# Editing a minibinder against an Aeromicrobium DUF192 protein

Target, a DUF192 domain-containing protein from Aeromicrobium (possibly one domain of it): MTRLIVDGRDVAPVEIADTARSRRRGLLGRDGIDGALWLRPCRHVHGLRMRFDLDIAHVTRSGHVIAVDVLRRNRLGSFQRGTASIIEAERGAFEQWGLVAGSHVAAEPAS

Starting binder, 90 residues: MSVLEKLLEKMDEYKEEYGDSILAEQAAGALIYSAASEVGDEELPDEIDEEYGLSKVSSEEINRVFDELDISPEEIEEMIEELREELKNR

Here is the predicted structure of the unmutated complex.
């Protein structure tokens, strides 16, 4: 299971969405997620037809978080210059993990 | 009528009712940007942002345009899907 690393801390499981189909599907049809979904490459997300609200993070190619935001159901998400990928989680999860603008994030295999 | 023509018609409607032609164009650009991101195009989103100024407008302002035009989330998703298909066919 791949793990989300925030500022060197293993905080949660992470699913990688790196195909067009997986990025388009996102979290549709789910009532939640344990951990996060990391969409790569991805510049914009929306919550259209989603069943729950999300925390989203805009991440550069180097793994730096340039912005975090709340994406409510059925809304278009924020636009951010510099975004290469986006991390999604249940609303409130980023606070629990200490994931903020300025954080460094990575995905690492479980040992 | 093409998806782009329908979208431009809705944006003209917004311009006539509310008088904000820049925001209307930004709302149209936002859907194109989202579709470009979904197909995984690495360059097109930057071109769209440069043309429409999307990094200069909040998502709340964009979402309000669709609210004020009474365009449902389902309709927005359909527009994005159709734009995505047009991008794949180019």
């Amino acid at each position: 299971m791949t793990r989300l690393i925030v500022d060197g801390r293993d905080v949660a499981p992470v699913e990688i969405a790196d195909t067009a189909r997986s990025r388009r599907r996102g979290l549709l049809g789910r009532d939640g997620i344990d951990g996060a979904l990391w969409l790569r490459p991805c510049r914009h997300v929306h919550g259209l037809r989603m069943r729950f609200d999300l925390d989203i993070a805009h991440v550069t190619r180097s793994g730096h978080v340039i912005a975090v935001d709340v994406l409510r159901r059925n809304r278009l998400g924020s636009f951010q210059r510099g975004t290469a990928s986006i991390i999604e989680a249940e609303r409130g999860a980023f606070e629990q993990w200490g994931l903020v603008a300025g954080s460094h994030v990575a995905a690492e295999p479980a040992s | 009528m093409s998806v782009l023509e329908k979208l431009l018609e809705k944006m003209d409607e917004y311009k006539e009712e509310y008088g904000d032609s820049i925001l209307a164009e930004q709302a149209a650009g936002a859907l194109i940007y989202s579709a470009a991101s979904e197909v995984g195009d690495e360059e097109l989103p930057d071109e769209i942002d440069e043309e429409y100024g999307l990094s200069k407008v909040s998502s709340e302002e964009i979402n309000r345009v669709f609210d004020e035009l009474d365009i449902s989330p389902e309709e927005i998703e359909e527009m994005i899907e159709e734009l995505r298909e047009e991008l794949k066919n180019r």

The site consisted mostly of target loops, including C42 to R49 and N74 to R81, with helical R24 nearby. It mixed hydrophobic side chains (L48, L76, F79) with histidines and several arginines. The binder met it mainly through helices 2 to 5.

All structures and outcomes here are computed predictions, with no experimental testing behind them. Each trial was compared with the parent sequence, meaning the best design up to that point.

## Helices around target H44, L48 and F79

The first trial made I80M in binder helix 5, where isoleucine only grazed target H46, L48 and L76. Predicted binding was essentially unchanged, so the parent sequence stayed. Methionine brushed H46 and L48, while binder E38 lost its hydrogen bond to target H46 and binder E77 its packing on L48. This marginal position seemed to tolerate either hydrophobic residue.

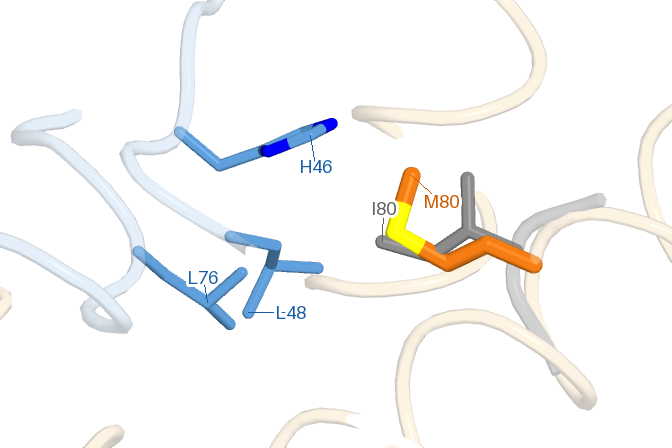
I80M near target H46, L48 and L76, with the old side chain gray, the new one orange and target residues blue. In every panel, a dashed line is a polar contact in that particular model; only those that persist from model to model count as bonds in the text.

A30Q replaced a helix 2 alanine that rested against target F79. The variant ranked worse. Glutamine packed on and hydrogen-bonded to target H44 instead, and binder D49 moved against F79. The new bond apparently did not make up for placing a longer side chain where alanine had fitted.

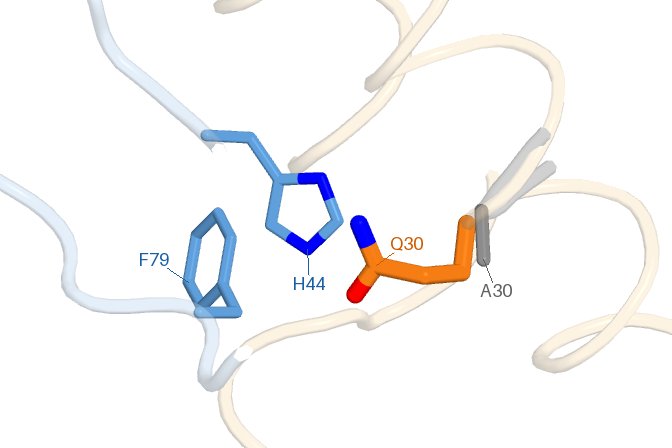
A30Q beside target H44 and F79.

Binder I76, in helix 5, lay against target L48. I76N was predicted to impair binding. Asparagine kept that contact, so the contacts alone did not explain the result, though a polar amide is probably a poorer partner for leucine.

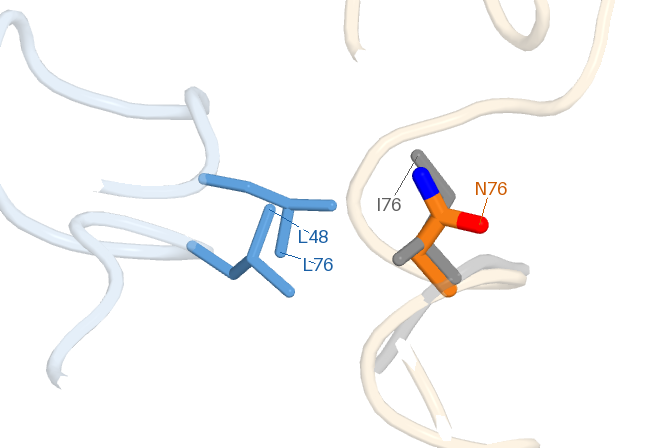
I76N with target L48 and L76.

The next trial combined A30M, I62V and D67Y. Binder A30 touched target F79; in helix 4, I62 skimmed target L76 and D67 formed a salt bridge with target R75. The combination was a poorer predicted binder. M30 reached both H44 and F79, V62 remained marginal, and Y67 found no stable partner. The lost charge pair or the added bulk at position 30 could have been responsible.

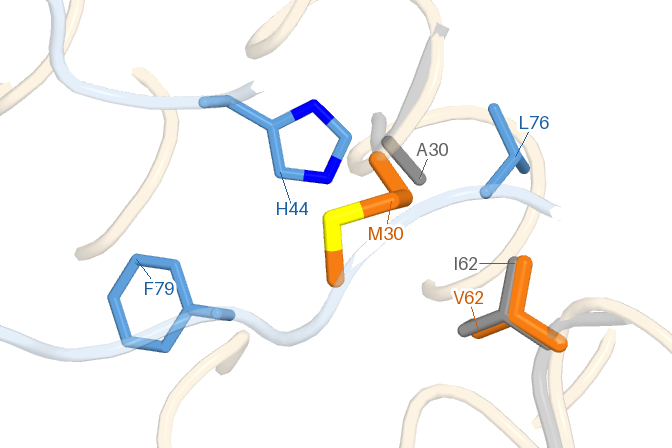
A30M and I62V near target H44, L76 and F79.

## Helix 2 and the binder's loops

S55Q lengthened a loop serine that lightly touched target F79 and R81. It ranked far worse. Glutamine only brushed F79, the salt bridge from binder D49 to target R81 disappeared, and helix 2 rearranged its contacts with target H44. The larger residue may have shifted how the whole binder sat.

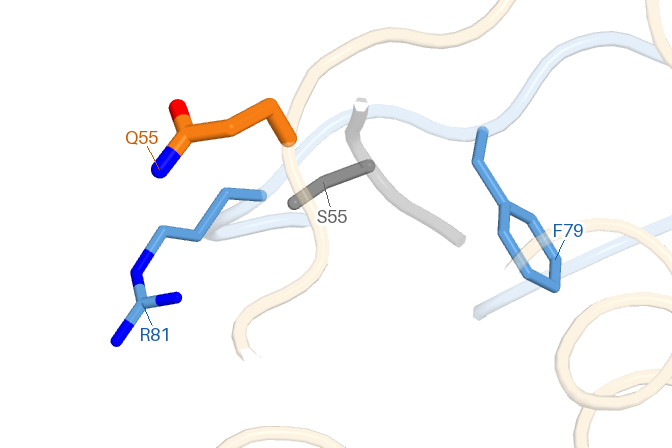
S55Q next to target F79 and R81.

Binder S34, in helix 2, packed against target H44 and hydrogen-bonded to it. S34W was predicted to impair binding severely. No reliable bound arrangement emerged, plausibly because the indole ring was too large for this spot.

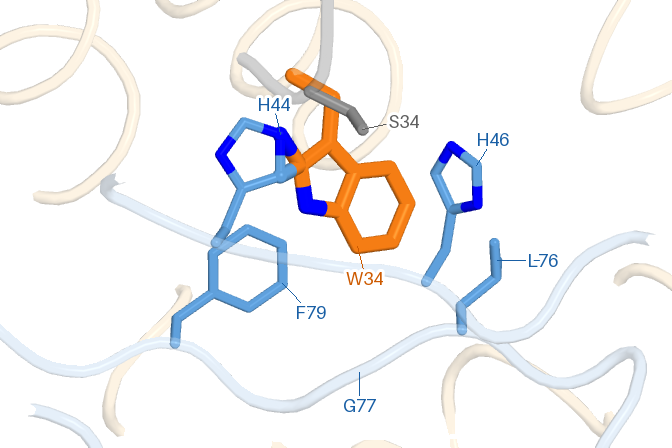
S34W among target H44, H46, L76, G77 and F79.

One turn along, binder S37 hydrogen-bonded to the backbone of target R43 and H44 and leaned on R43. With S37P, the design ranked much worse. Proline made no lasting contact, and binder L31, S34 and E38 also lost interactions. Proline cannot donate hydrogen bonds and distorts helices, either of which could have loosened helix 2's hold.

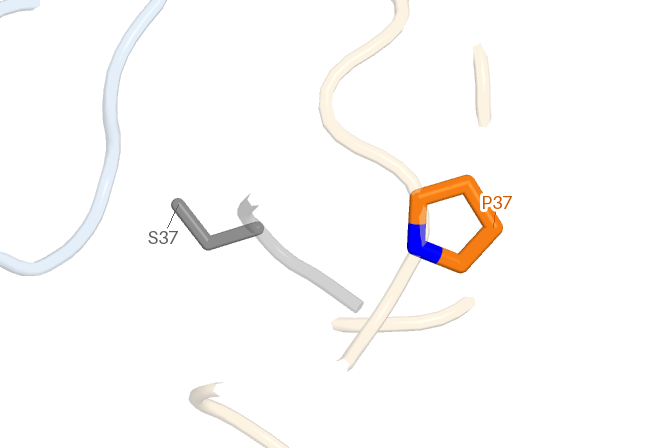
S37P, with the earlier binder superimposed on the new pose.

G40R changed a loop glycine that barely reached target R23. The result was a much poorer predicted binder. Arginine packed on target P41 and binder E38 paired with target R24, but the hydrogen bonds from binder S37 to the R43 backbone and from E38 to target H46 were lost. The loop may have needed glycine's flexibility, and positive charge probably suited this arginine-rich surface poorly.

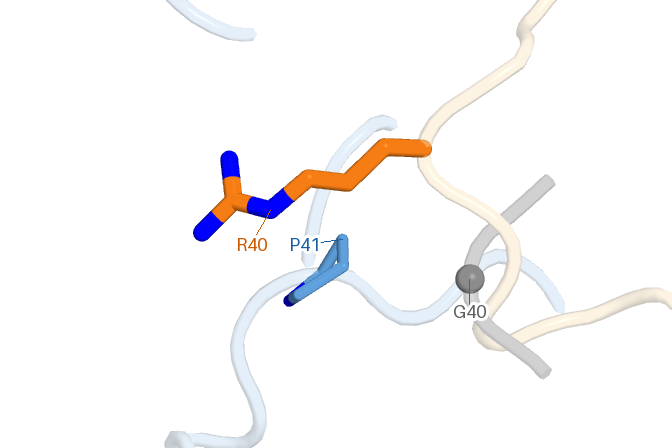
G40R and target P41, with the earlier binder superimposed on the new pose.

## Helix 5 at target L48 and R49

Binder E77 lay against target L48 and R49 and formed a salt bridge with R49. E77F was predicted to improve binding and became the parent sequence. Phenylalanine kept both packing contacts and extended to target L28 and H46, while binder E74 took over the salt bridge. The ring probably covered a partly hydrophobic patch better than glutamate had, without leaving R49 unpaired.

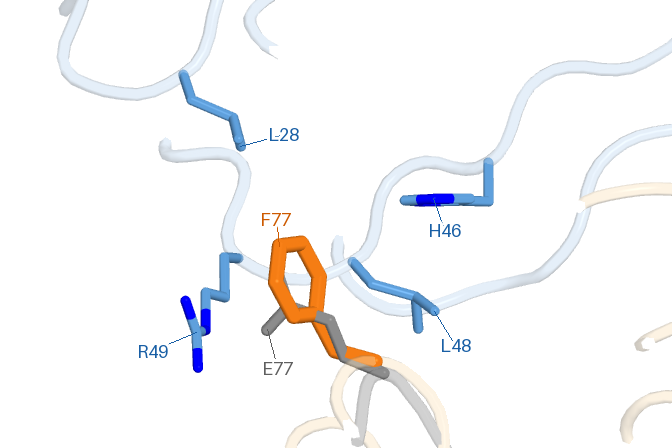
E77F with target L28, H46, L48 and R49.

## Across the face, from target R43 to R81

D49S, L54T and N63T came together. In the parent sequence, binder D49 only just touched target R81, L54 packed on target F79, and N63 lay against target R75 and L76, hydrogen-bonding to the L76 backbone. This variant ranked far worse. S49 had no steady partner, T54 left F79, and T63 kept the hydrogen bond but no longer packed on L76. Helix 2 lost contacts too. Reduced cover of the hydrophobic residues was a likely cause, although no edit was isolated.

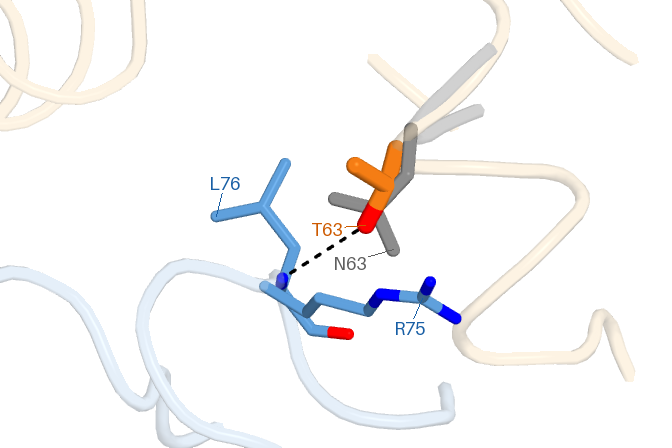
N63T beside target R75 and L76.

Another trial joined S55Q, N63W and E74Y. Binder S55 now packed on target R81, N63 held target R75 and L76, and E74 paired with target R49. Together the edits were predicted to impair binding greatly, and the complex could not be modelled with confidence. S55Q had already fared badly alone, so this said little about the other two.

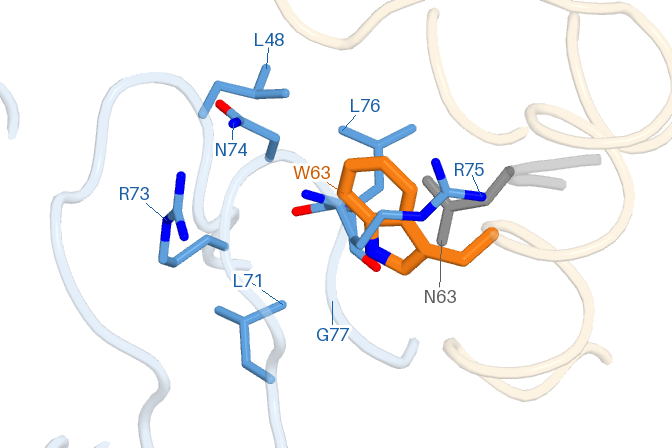
N63W superimposed on the earlier design's pose, near target residues including N74, R75, L76 and G77.

D46T, L54F and I76F altered the binder's salt bridge to target R43 and its packing on target F79 and L48, respectively. The design was a far poorer predicted binder. T46 made a hydrogen bond in place of the salt bridge, F54 stayed on F79, and F76 switched to target L76. Binder V57 and S59 gained contacts while L31, P73 and E74 lost theirs, suggesting an unfavorable shift of the binder.

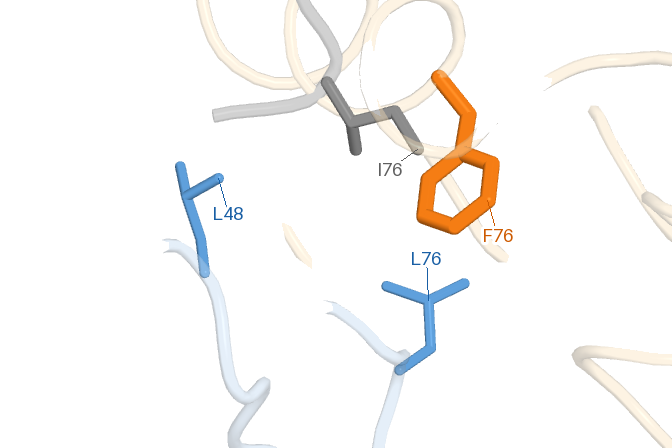
I76F near target L48 and L76.

L31M, G40T and P73E were tried as a set. Binder L31 packed on target L76, G40 grazed target R23 and P41, and P73 rested on target N74. The set ranked much worse and gave no trustworthy pose, leaving no contacts to interpret. Removing both a glycine and a proline may have disturbed the binder's shape.

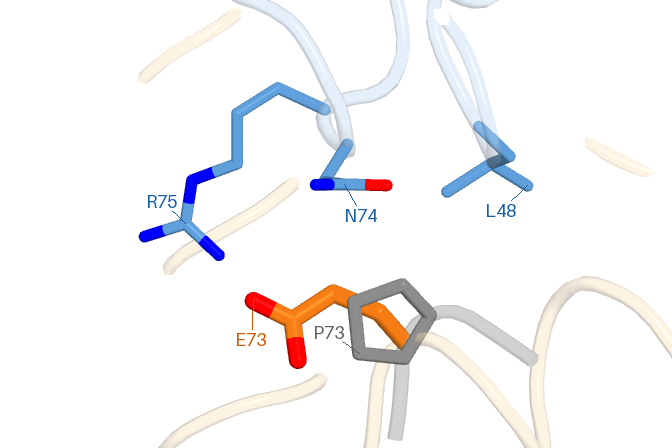
P73E with target L48, N74 and R75.

## The rim of the site

S59K replaced a helix 4 serine that touched target G77. It ranked about level with the parent sequence and was not kept. Lysine formed a salt bridge with target D69, hydrogen-bonded to the V70 backbone and packed on G77 and S78, while binder S55 left target R81. Ordering a flexible lysine may have cost as much as these contacts returned.

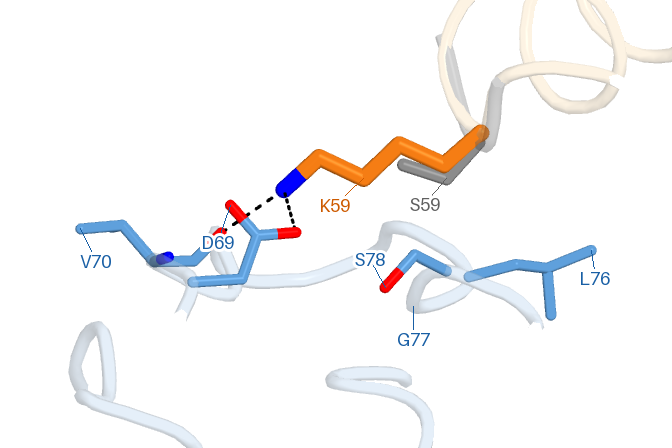
S59K with target D69, V70, L76, G77 and S78.

Binder R84, in helix 5, packed against target R24 despite their like charges. R84T made no appreciable difference to predicted binding and was also set aside. Threonine had no stable contact, and binder E38 and E85 paired with R24. Lost packing may have offset the more favorable charges.

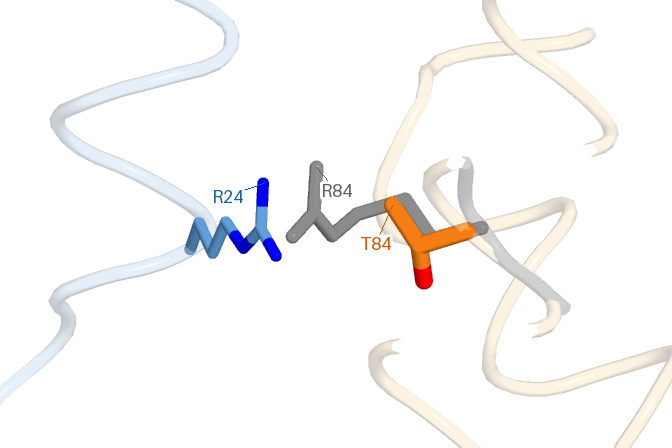
R84T near target R24.

## Contacts with target R43, H44 and R49

P45R, K56L and E74L were combined. Binder P45, in helix 3, packed on target R43, K56 had no regular partner, and E74 supplied the salt bridge to target R49. The variant ranked far worse, with no dependable pose. Placing arginine beside R43 and removing the acid beside R49 were both plausible causes.

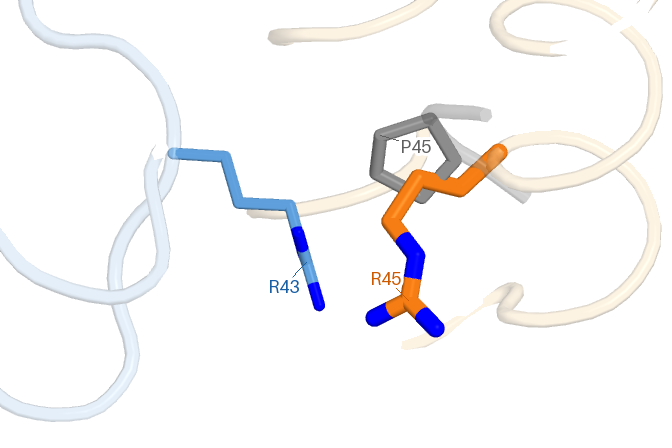
P45R beside target R43.

S34V, S37N and E74D were also made together. Binder S34 bonded to and packed on target H44, S37 held the target R43 and H44 backbone, and E74 paired with target R49. This combination was predicted to improve binding and became the parent sequence. V34 gave up the hydrogen bond but packed on both H44 and target F79. N37 preserved the backbone bonds, D74 kept the salt bridge, and binder E78 also paired with R49. Binder L31 and F66 left target L76, and S55 left R81. Modest hydrophobic filling with key polar contacts preserved may explain the gain, but no single edit could be credited.

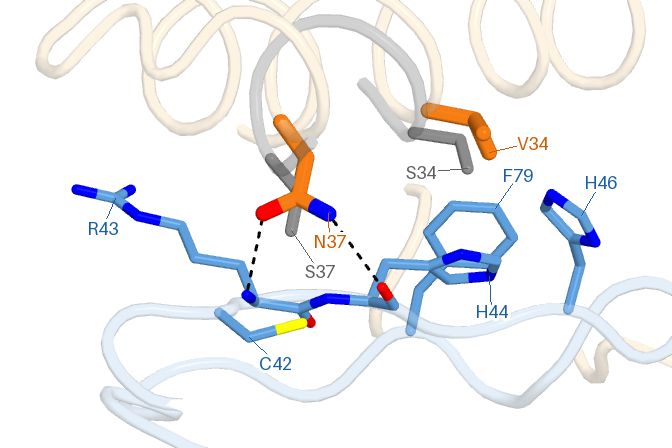
S34V and S37N with target C42, R43, H44, H46 and F79.

## The resulting design and what the predictions favor

The best design carried S34V, S37N, E74D and E77F. It ranked better than the start and had a confidently modelled interface.

Final sequence: MSVLEKLLEKMDEYKEEYGDSILAEQAAGALIYVAANEVGDEELPDEIDEEYGLSKVSSEEINRVFDELDISPDEIFEMIEELREELKNR

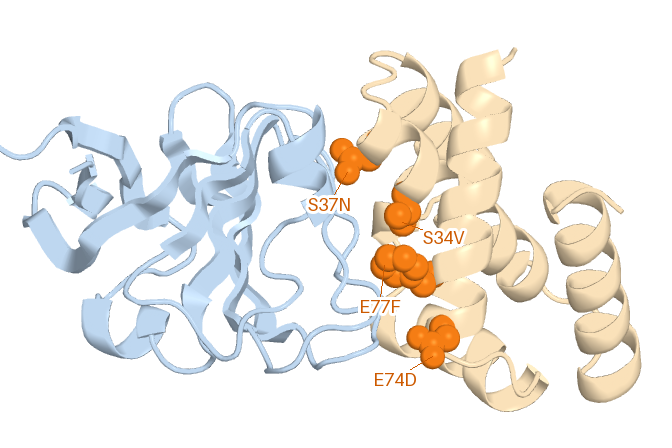
The final complex, with the target pale blue, the binder pale orange and side chains changed from the start as orange spheres.

The predictions favor an aromatic residue at binder position 77, covering target L28, H46, L48 and R49, with isoleucine at 76 against L48. Around target H44 and F79, they favor alanine at binder position 30, a compact residue such as valine at 34, and leucine at 54, alongside the unedited Y33. Binder positions 37 and 63 appear to need small polar side chains that bond to exposed target backbone, and both ended as asparagine.

Acids facing the target's arginines were retained: binder D46 for R43, D49 for R81, D67 for R75, and D74 and E78 for R49. Evidence for these came only from contacts and combined edits.

The predictions argue against tryptophan at binder position 34, proline at 37, longer side chains at 30 and 55, arginine at 40 and asparagine at 76. Extra charge pairs at the rim brought no predicted gain, so this target appears to want well-fitted hydrophobic packing that leaves the backbone hydrogen bonds intact.